The target is a DUF2283 domain-containing protein from the Microgenomates group.

Target sequence: MKVHYDENEDILMIELARKKIDDSYEVDHGFVSVSEKGEPVLVEIFKASEFFKRESKVLPREIKQKFFANF

Starting nanobody, numbered sequentially along the chain: QVQLVESGGGLVQAGGSLRLSCAASGSISSIRFMGWYRQAPGKERELVAAINIRRGYTYYADSVKGRFTISRDNAKNTVYLQMNSLKPEDTAVYYCAAGPAFLRRDYWGQGTQVTVSS

Co-folded model of the target and the binder:
């Protein structure tokens, strides 16, 4: 699992698998991209700083500390 | 390889409208998102709008919501950015970008200049 935060767009990107992306679906706070077999590959969370404050109990503590502890 | 060609830029008075086009060619089977970024002199490039070309989902930066509309013509492999109520702050080079996911922007056009005079 790879995590990247785009500061310019305030988007958290979580790569769940190293597979080719076939399609993407809108969810409440971003997009989930899937492989040809429908396996989750990438999650993109918009307004991640805002989302993180509201959903902090569902995010792993390591991700919160690494990317959002200073804000 | 994918090539993206922008067109439709130019000079317009504040309050006016322009329509940008971005035509994609080449190995486009993996492209799912196309969109527009802009860069004003001395500023970082910023996302303006994007569309999922297969499903039609759209995104707009807060600064352009209600004024700009992104659309697609999949038969021509082209996306459009209709820019209405233009402001001097919209002056920038506008770049088309494309890739397999919203922020996976593997391909970029050369840019088209938009200048909005007061």
């Amino acid at each position: 699992m790879k995590v990247h935060y785009d500061e310019n767009e305030d988007i958290l990107m979580i790569e769940l698998a190293r597979k080719k992306i076939d399609d993407s679906y809108e969810v409440d706070h971003g997009f989930v991209s899937v492989s040809e077999k429908g396996e989750p590959v990438l999650v993109e969370i918009f307004k991640a700083s805002e989302f993180f404050k509201r959903e902090s109990k569902v995010l792993p503590r390591e991700i919160k500390q690494k990317f959002f502890a200073n804000f | 390889q994918v090539q993206l060609v922008e067109s439709g830029g130019g000079l317009v008075q504040a309050g006016g409208s322009l329509r940008l086009s971005c035509a994609a060619s080449g190995s486009i089977s993996s492209i799912r998102f196309m969109g527009w970024y802009r860069q004003a002199p001395g500023k970082e490039r910023e996302l303006v709008a994007a569309i999922n070309i297969r499903r039609g989902y759209t995104y707009y930066a807060d600064s352009v919501k209600g004024r700009f509309t992104i659309s697609r013509d999949n038969a021509k492999n082209t996306v459009y950015l209709q820019m209405n109520s233009l402001k001097p702050e919209d002056t920038a080079v506008y770049y088309c970008a494309a890739g397999p996911a919203f922020l996976r922007r593997d391909y970029w056009g050369q840019g088209t200049q938009v200048t909005v005079s007061s």

All structures here were modelled, so every effect on binding is a prediction rather than a measurement.

Introduced into the binder together in the first trial, Arg54Tyr, Arg55Ile and Leu103Ile gave a compromised predicted affinity. They removed two positive charges from CDR2 and reshaped an aliphatic side chain in CDR3. Neither the starting design nor the variant docked convincingly, so there were no contacts to explain the decline. The starting design remained the current lead.

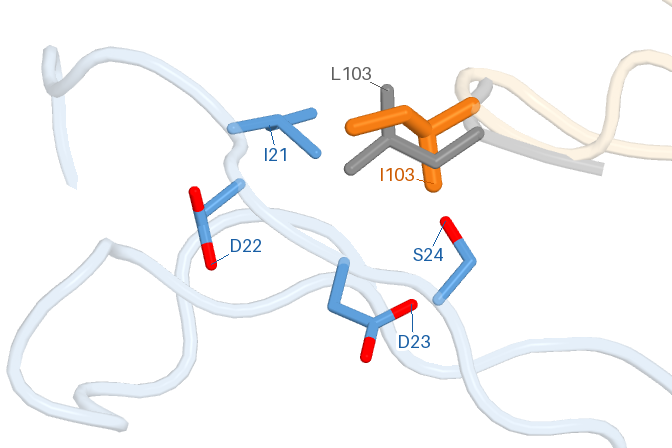
Leu103Ile near target Ile21, Asp22, Asp23 and Ser24, with the old binder laid onto the new pose (old side chain gray, new one orange, target blue). In every panel, a dashed line is a polar contact in that particular model; the discussion ignores those that don't recur across predictions.

Due to Arg32Asn, Phe33Trp and Arg104Leu, the modelled interaction was reinforced, and a credible complex emerged. In CDR1, Asn32 brushed target Ile21, Asp22 and Asp23, while Trp33 hydrogen-bonded to target Ser24 and packed against target Phe31. In CDR3, Leu104 lay against target Met13 and Leu42, a nonpolar patch that probably suited leucine better than a charged arginine. The credit could not be divided, and all three replacements were carried forward.

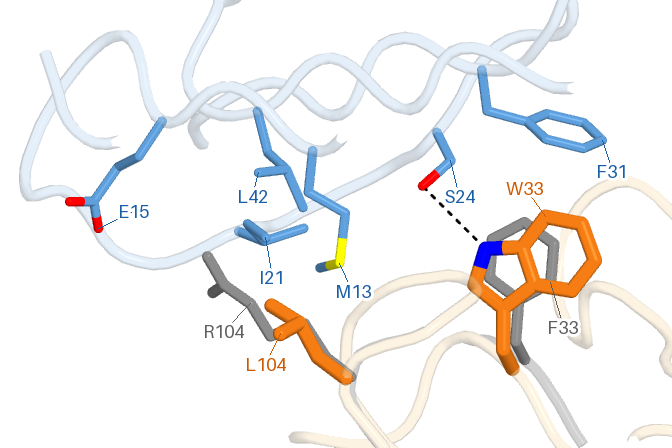
Arg104Leu and Phe33Trp with target Met13, Glu15, Ile21, Ser24, Phe31 and Leu42.

Binding was next evaluated for Asn52His in CDR2, which was predicted neither to help nor to hurt. The asparagine had only grazed target Ser24, whereas the histidine packed against it and hydrogen-bonded to target Asp23. Binder Asn32 also gained a bond to the backbone of target Asp22, but binder Arg54 lost its salt bridge to that residue. The gains and the loss may have cancelled, and the current lead was unchanged.

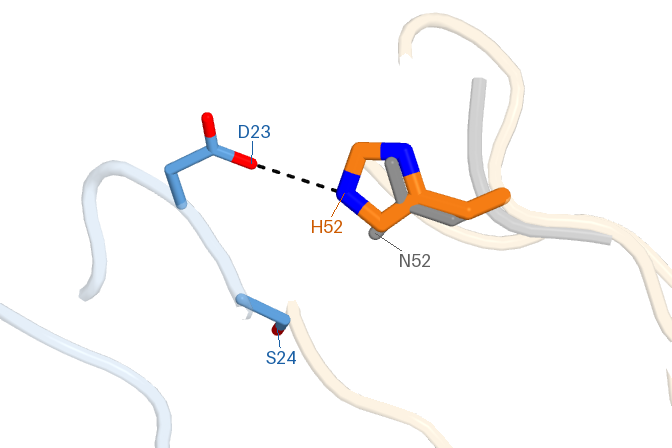
Asn52His with target Asp23 and Ser24.

For the variant carrying Trp33Phe and Arg54Gly, predicted affinity stayed level with the current lead. Phe33 kept the packing on target Phe31 and leaned against target Ser24, though it could no longer donate a hydrogen bond. Gly54 gave up the arginine's salt bridges to target Asp22 and Asp23. Elsewhere, binder Arg55 lost its bond to target Tyr25, and binder Asn32 settled against target Asp23. The contacts did not explain why so much could be shed at no apparent cost, and the pair was not kept.

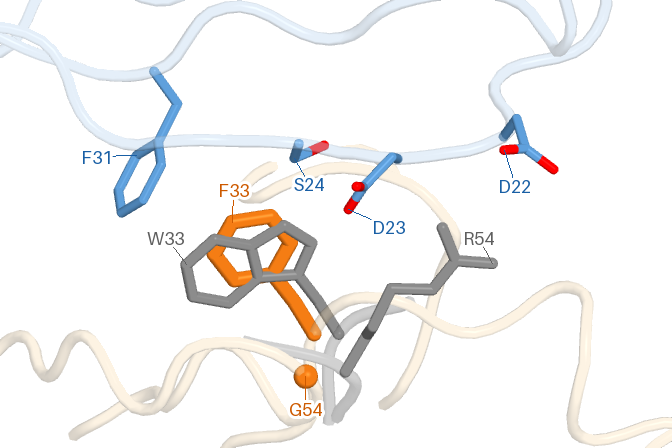
Trp33Phe and Arg54Gly with target Asp22, Asp23, Ser24 and Phe31.

The Ser29Arg replacement in CDR1 was neutral for predicted binding. Neither side chain made lasting contact with the target, so the added charge presumably had no partner. Binder Asn32 picked up a hydrogen bond to the backbone of target Asp22, without evident benefit, and Ser29 stayed.

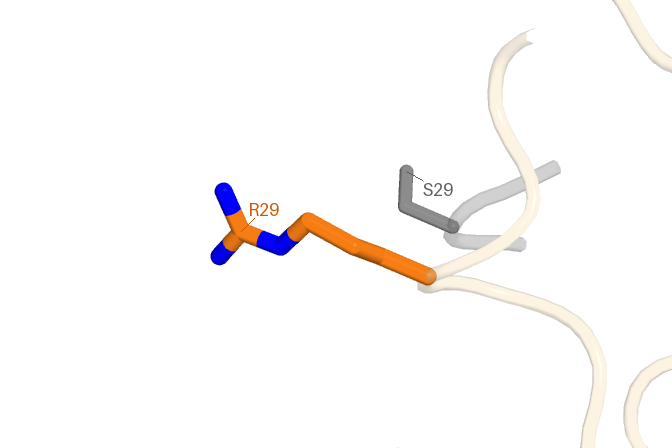
Ser29Arg, with no target residue near enough to be drawn.

Made together, Ser30Arg and Arg55Ser improved the predicted affinity. Ser30 had made no lasting contact, but Arg30 formed salt bridges with target Asp22 and Glu36, while also lying against the like-charged target Lys20. Arg55 had been paired with target Asp23 and engaged with target Tyr25, whereas Ser55 only skimmed target Phe31.

The rest of the interface adjusted. Binder Asn32 packed on target Asp23 and Ser24, and binder Trp33 reached target Phe46, while binder Leu47, Arg54 and Tyr57 lost interactions with target Glu9, Asp22 and Tyr25, respectively. Moving a positive charge from CDR2 to CDR1 may have matched the target's acidic residues better, although neither replacement was tested alone. This variant became the current lead.

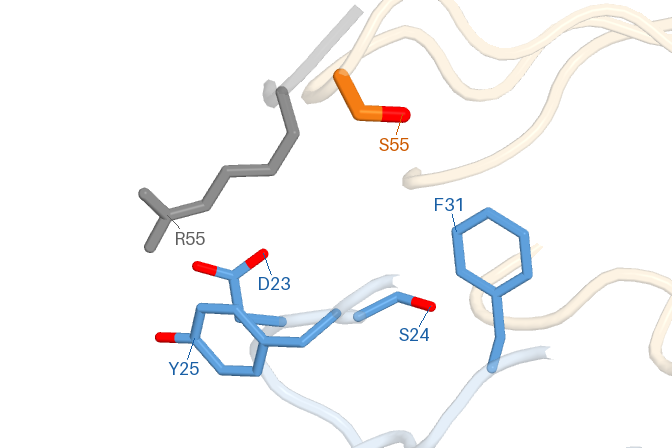
Arg55Ser with target Asp23, Ser24, Tyr25 and Phe31.

Due to Arg30Asn, Pro100Phe and Ala101Ile, the predicted interaction was severely undermined, and no reliable binding mode remained. Asparagine could not reproduce the salt bridges of Arg30. In CDR3, Pro100 had rested on target Ile21, and Ala101 had sat lightly among target Ile21, Ser33, Leu42 and Glu44. Larger side chains may have crowded that spot, but the lost charge could also have been responsible. All three were discarded.

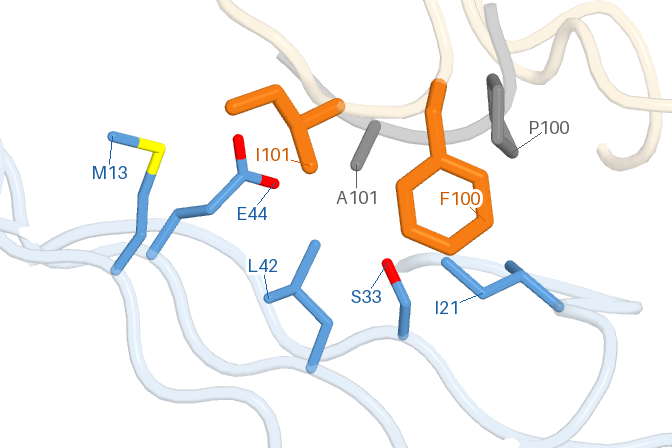
Ala101Ile and Pro100Phe with target Met13, Ile21, Ser33, Leu42 and Glu44.

Binding was evaluated again for Asn52His, which this time helped in the model. In the current lead, Asn52 simply packed on target Phe31. His52 kept that contact and added hydrogen bonds to both the side chain and the backbone of target Ser24, with nothing lost elsewhere. Since the same replacement had been neutral before Arg30 and Ser55 arrived, its value seemed to depend on how the surrounding loops were seated. His52 was retained.

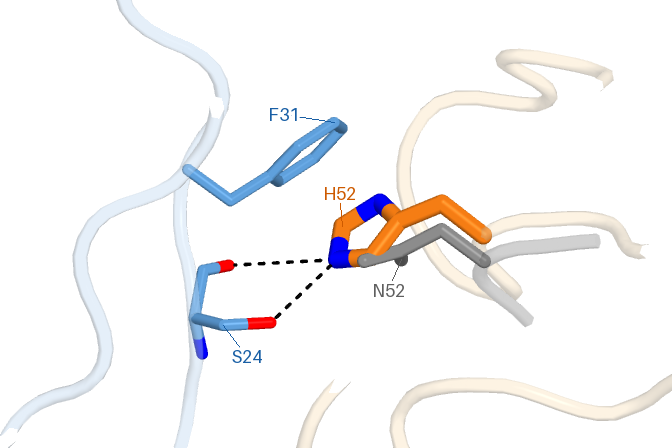
Asn52His with target Ser24 and Phe31.

When Ser29Arg was tried on this newer background, predicted affinity stayed level. The serine had been only just in reach of target Asp22, and the arginine formed a salt bridge with it. That aspartate had already been paired with binder Arg30, so a second positive partner perhaps had little to add. The current lead kept its serine.

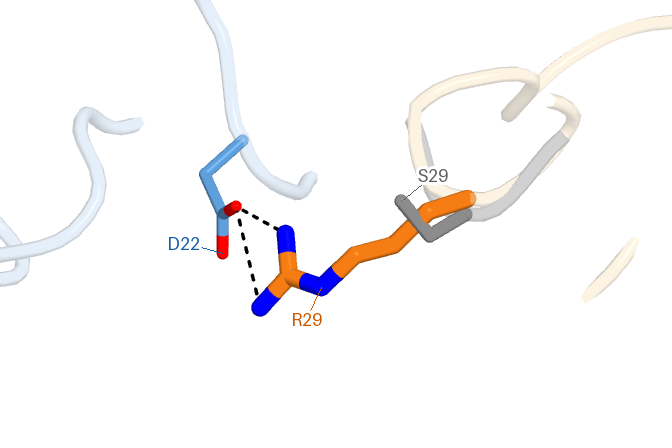
Ser29Arg with target Asp22.

The combination of Asn32Tyr and Ala101Val hurt predicted binding badly, leaving the complex without a dependable arrangement. Asn32 had fitted against target Asp23 and Ser24, where a long phenolic side chain may not have found room. Valine added a branch where Ala101 already approached target Ile21, Ser33, Leu42 and Glu44. This echoed the earlier variant with Ile101, though in neither case was position 101 changed alone. Both replacements were dropped.

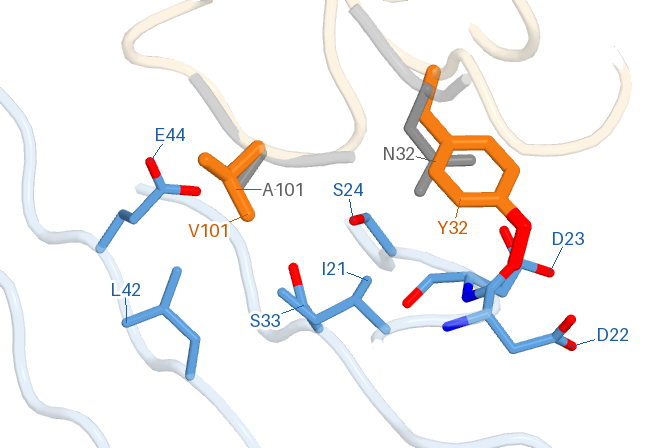
Asn32Tyr and Ala101Val with target Ile21, Asp22, Asp23, Ser24, Ser33, Leu42 and Glu44.

Introduced into CDR2, Tyr59Arg gave an improved predicted affinity. The tyrosine had offered a hydrogen bond to target Glu9. The arginine formed a salt bridge with that glutamate, bonded to its backbone, and packed along both it and target Ile11, while binder Phe102 also closed onto target Glu9. A long, positively charged side chain plausibly suited this acidic loop and its nonpolar neighbour, and Arg59 joined the current lead.

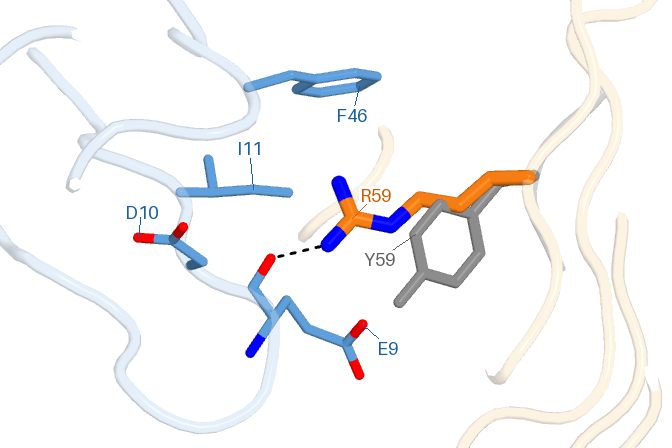
Tyr59Arg with target Glu9, Asp10, Ile11 and Phe46.

Due to Leu103Pro alone, the modelled interaction was drastically undermined, and the binder no longer docked with any certainty. Leu103 had packed against target Asp6, Ile11 and Met13, while its backbone hydrogen-bonded to target Glu44. Proline lacks both the reach of leucine and an amide hydrogen, and it restricts the backbone, so it probably disrupted packing and hydrogen bonding at once. Leu103 stayed.

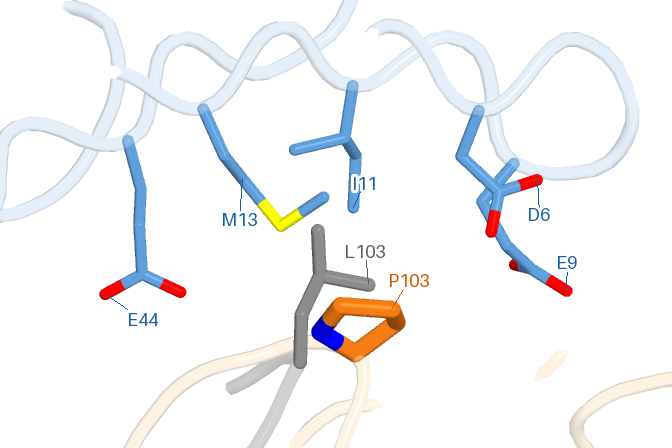
Leu103Pro with target Asp6, Glu9, Ile11, Met13 and Glu44.

Binding was evaluated for Tyr57Asp, Arg59Leu and Leu104Pro together, which hurt it greatly in the prediction and left no trustworthy complex. Tyr57 had lain against target Phe31 and Phe46, an aromatic surface unlikely to welcome a carboxylate. Leu59 could not form the salt bridge to target Glu9, and Pro104 put a rigid residue in place of the leucine covering target Leu42. The damage could not be assigned to any one replacement, and none was kept.

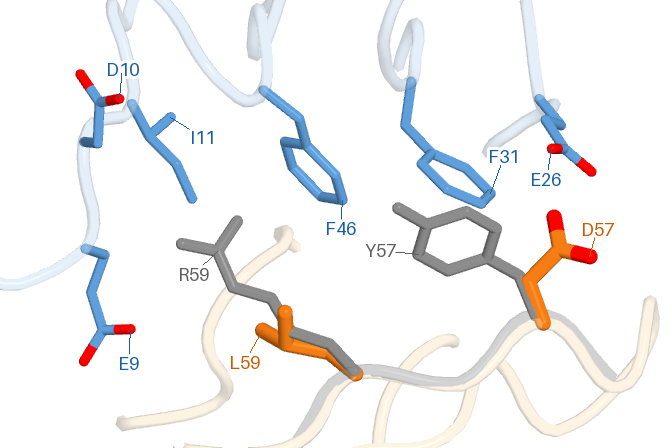
Arg59Leu and Tyr57Asp with target Glu9, Asp10, Ile11, Glu26, Phe31 and Phe46, the variant laid onto the earlier design's pose.

For the Tyr57Glu variant, predicted affinity fell relative to the current lead. The glutamate still touched target Phe31, but it lost the tyrosine's contact with target Phe46 and brought a negative charge close to target Glu26. Poorer aromatic packing and charge repulsion were the likely causes, and both could also have applied to Asp57. The tyrosine was kept.

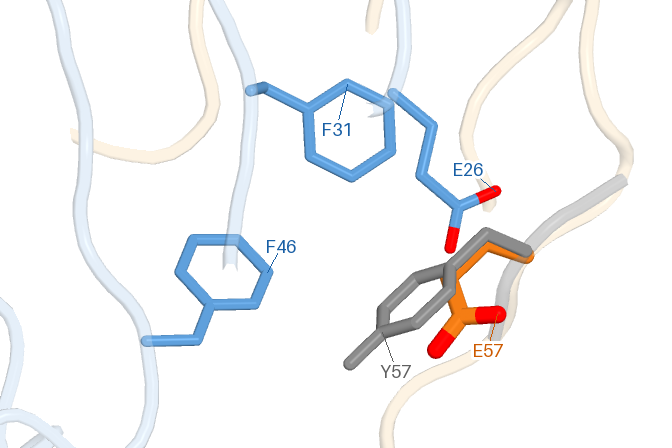
Tyr57Glu with target Glu26, Phe31 and Phe46.

The paired Ser55Gly and Pro100Ile replacements hurt predicted binding severely, and the docking became uncertain. Ser55 had only brushed target Glu26 and Phe31, whereas Pro100 had sat against target Ile21. Both changes could have loosened their loops, and this was the second variant without Pro100 to lose its binding mode. That suggested a structural role for the proline, without isolating it. The current lead stood.

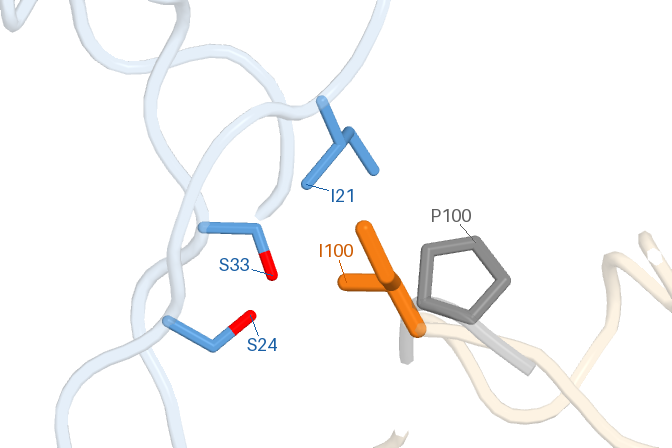
Pro100Ile with target Ile21, Ser24 and Ser33.

Introduced on its own, Leu103Ile gave a compromised predicted affinity. Isoleucine preserved the backbone bond to target Glu44 and the contact with target Met13, but no longer packed on target Asp6 or Ile11. Binder Leu104 also came away from target Leu42, and binder Asn32 from target Ser24. The two isomers are similarly hydrophobic, so the site appeared to select for shape, favouring a branch further from the backbone. Leucine was retained.

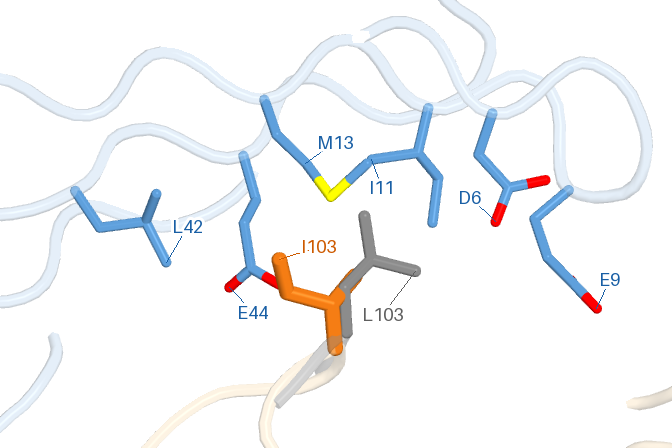
Leu103Ile with target Asp6, Glu9, Ile11, Met13, Leu42 and Glu44.

Due to Ser29Arg, Asn32His and Arg59Pro, the predicted interaction was reinforced. Arg29 again formed a salt bridge with target Asp22. His32 kept the asparagine's packing on target Asp23 and Ser24, extended it to target Asp22, and hydrogen-bonded to that residue's backbone. Pro59, by contrast, abandoned all the arginine's contacts with target Glu9 and Ile11, and binder Arg30 lost its bridge to target Glu36.

In CDR2, binder Arg54 gained a bond to the backbone of target Ser24 and packing on target Tyr25, and binder Ser55 settled against target Glu26. A closer fit along this stretch may have outweighed the losses. Ser29Arg had twice been neutral alone, which pointed toward the other replacements or the combination. All three passed into the current lead.

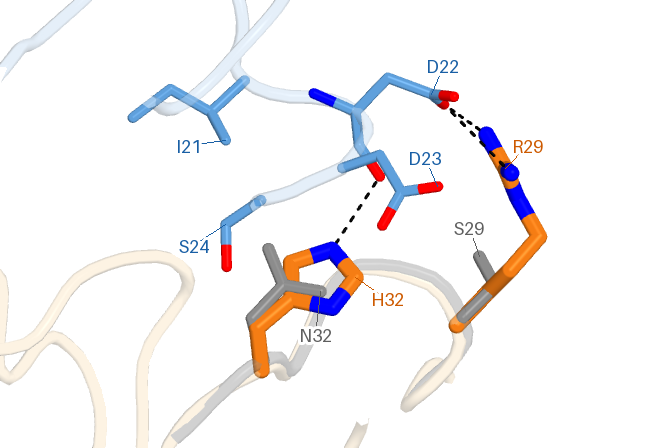
Asn32His and Ser29Arg with target Ile21, Asp22, Asp23 and Ser24.

Binding was evaluated for Arg54Phe, which was predicted to hurt. The arginine's salt bridge to target Asp23 went, along with its contacts to target Ser24 and Tyr25, and the phenylalanine found no stable partner. Binder His32 also lost packing on target Asp22 and Ser24, and binder Ser55 on target Glu26. Glycine had been tolerated here in an earlier double variant, so the arginine may have mattered more in this newer arrangement, or the bulky ring may have disturbed its neighbours. Arg54 stayed.

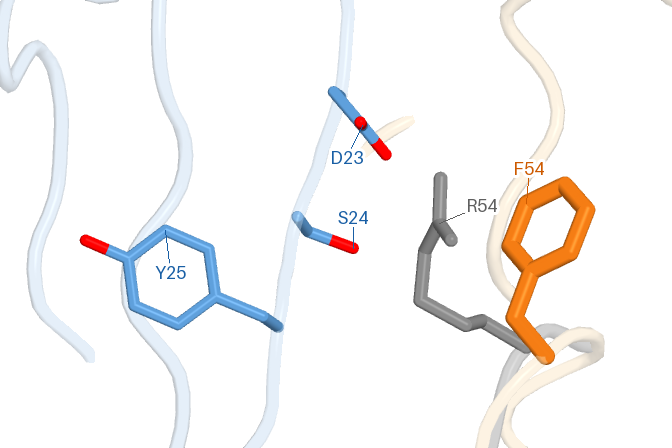
Arg54Phe with target Asp23, Ser24 and Tyr25.

For the variant with Tyr57Leu, Phe102Leu and Leu103Asn, predicted affinity fell steeply, and no convincing complex formed. Tyr57 had covered target Phe31 and Phe46, Phe102 had packed on target Glu9, Ile11 and Phe46, and Leu103 on target Asp6, Ile11 and Met13. Shrinking two aromatics and making the leucine polar probably stripped much of the hydrophobic interface, and may have unseated the backbone bonds from binder residues 102 and 103 to target Glu44. The variant was set aside.

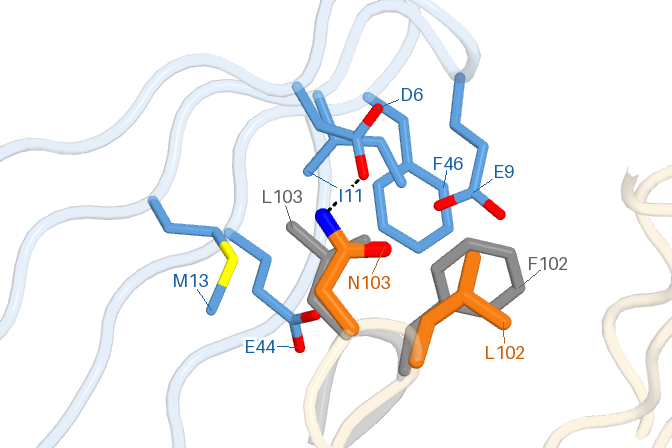
Leu103Asn and Phe102Leu with target Asp6, Glu9, Ile11, Met13, Glu44 and Phe46.

The best design overall was therefore the one that acquired Ser29Arg, Asn32His and Arg59Pro. Relative to the start it carried Ser29Arg, Ser30Arg, Arg32His, Phe33Trp, Asn52His, Arg55Ser, Tyr59Pro and Arg104Leu, and it was predicted to bind far better, through a confidently modelled interface.

Its sequence: QVQLVESGGGLVQAGGSLRLSCAASGSIRRIHWMGWYRQAPGKERELVAAIHIRSGYTPYADSVKGRFTISRDNAKNTVYLQMNSLKPEDTAVYYCAAGPAFLLRDYWGQGTQVTVSS

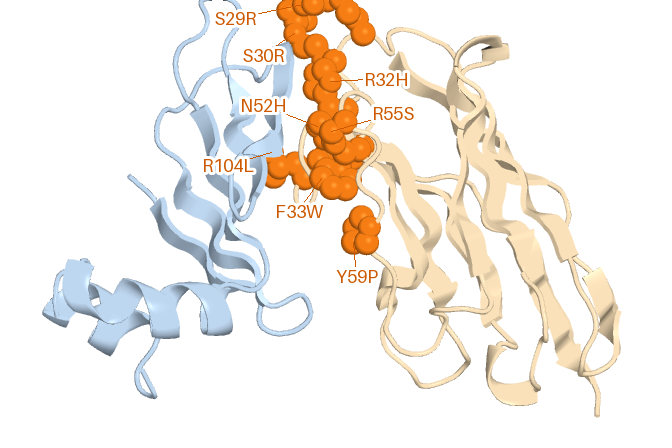
The whole final complex, with the target pale blue, the binder pale orange and the side chains that differ from the start as orange spheres.

Against this target, the predictions favoured a hydrophobic core of contacts flanked by polar ones. In CDR3, binder Phe102, Leu103 and Leu104 covered target Ile11, Met13, Leu42 and Phe46, with the first two bonding through their backbones to target Glu44. Position 103 preferred leucine even to isoleucine. The aromatic rings of binder Trp33 and Tyr57 met target Phe31 and Phe46.

Along target residues 22 to 25, the models favoured positive charge and compact hydrogen-bonding side chains: binder Arg30 and Arg54 for the two aspartates, His32 for the backbone of target Asp22, and His52 for target Ser24. Arginine at binder position 59 suited target Glu9 but proved dispensable, and arginine at 29 added little alone.

The predictions argued against an acid at binder position 57, phenylalanine at 54 and proline at 103. More tentatively, because these changes only came in combinations, they also argued against tyrosine at 32, replacing Pro100 and enlarging Ala101.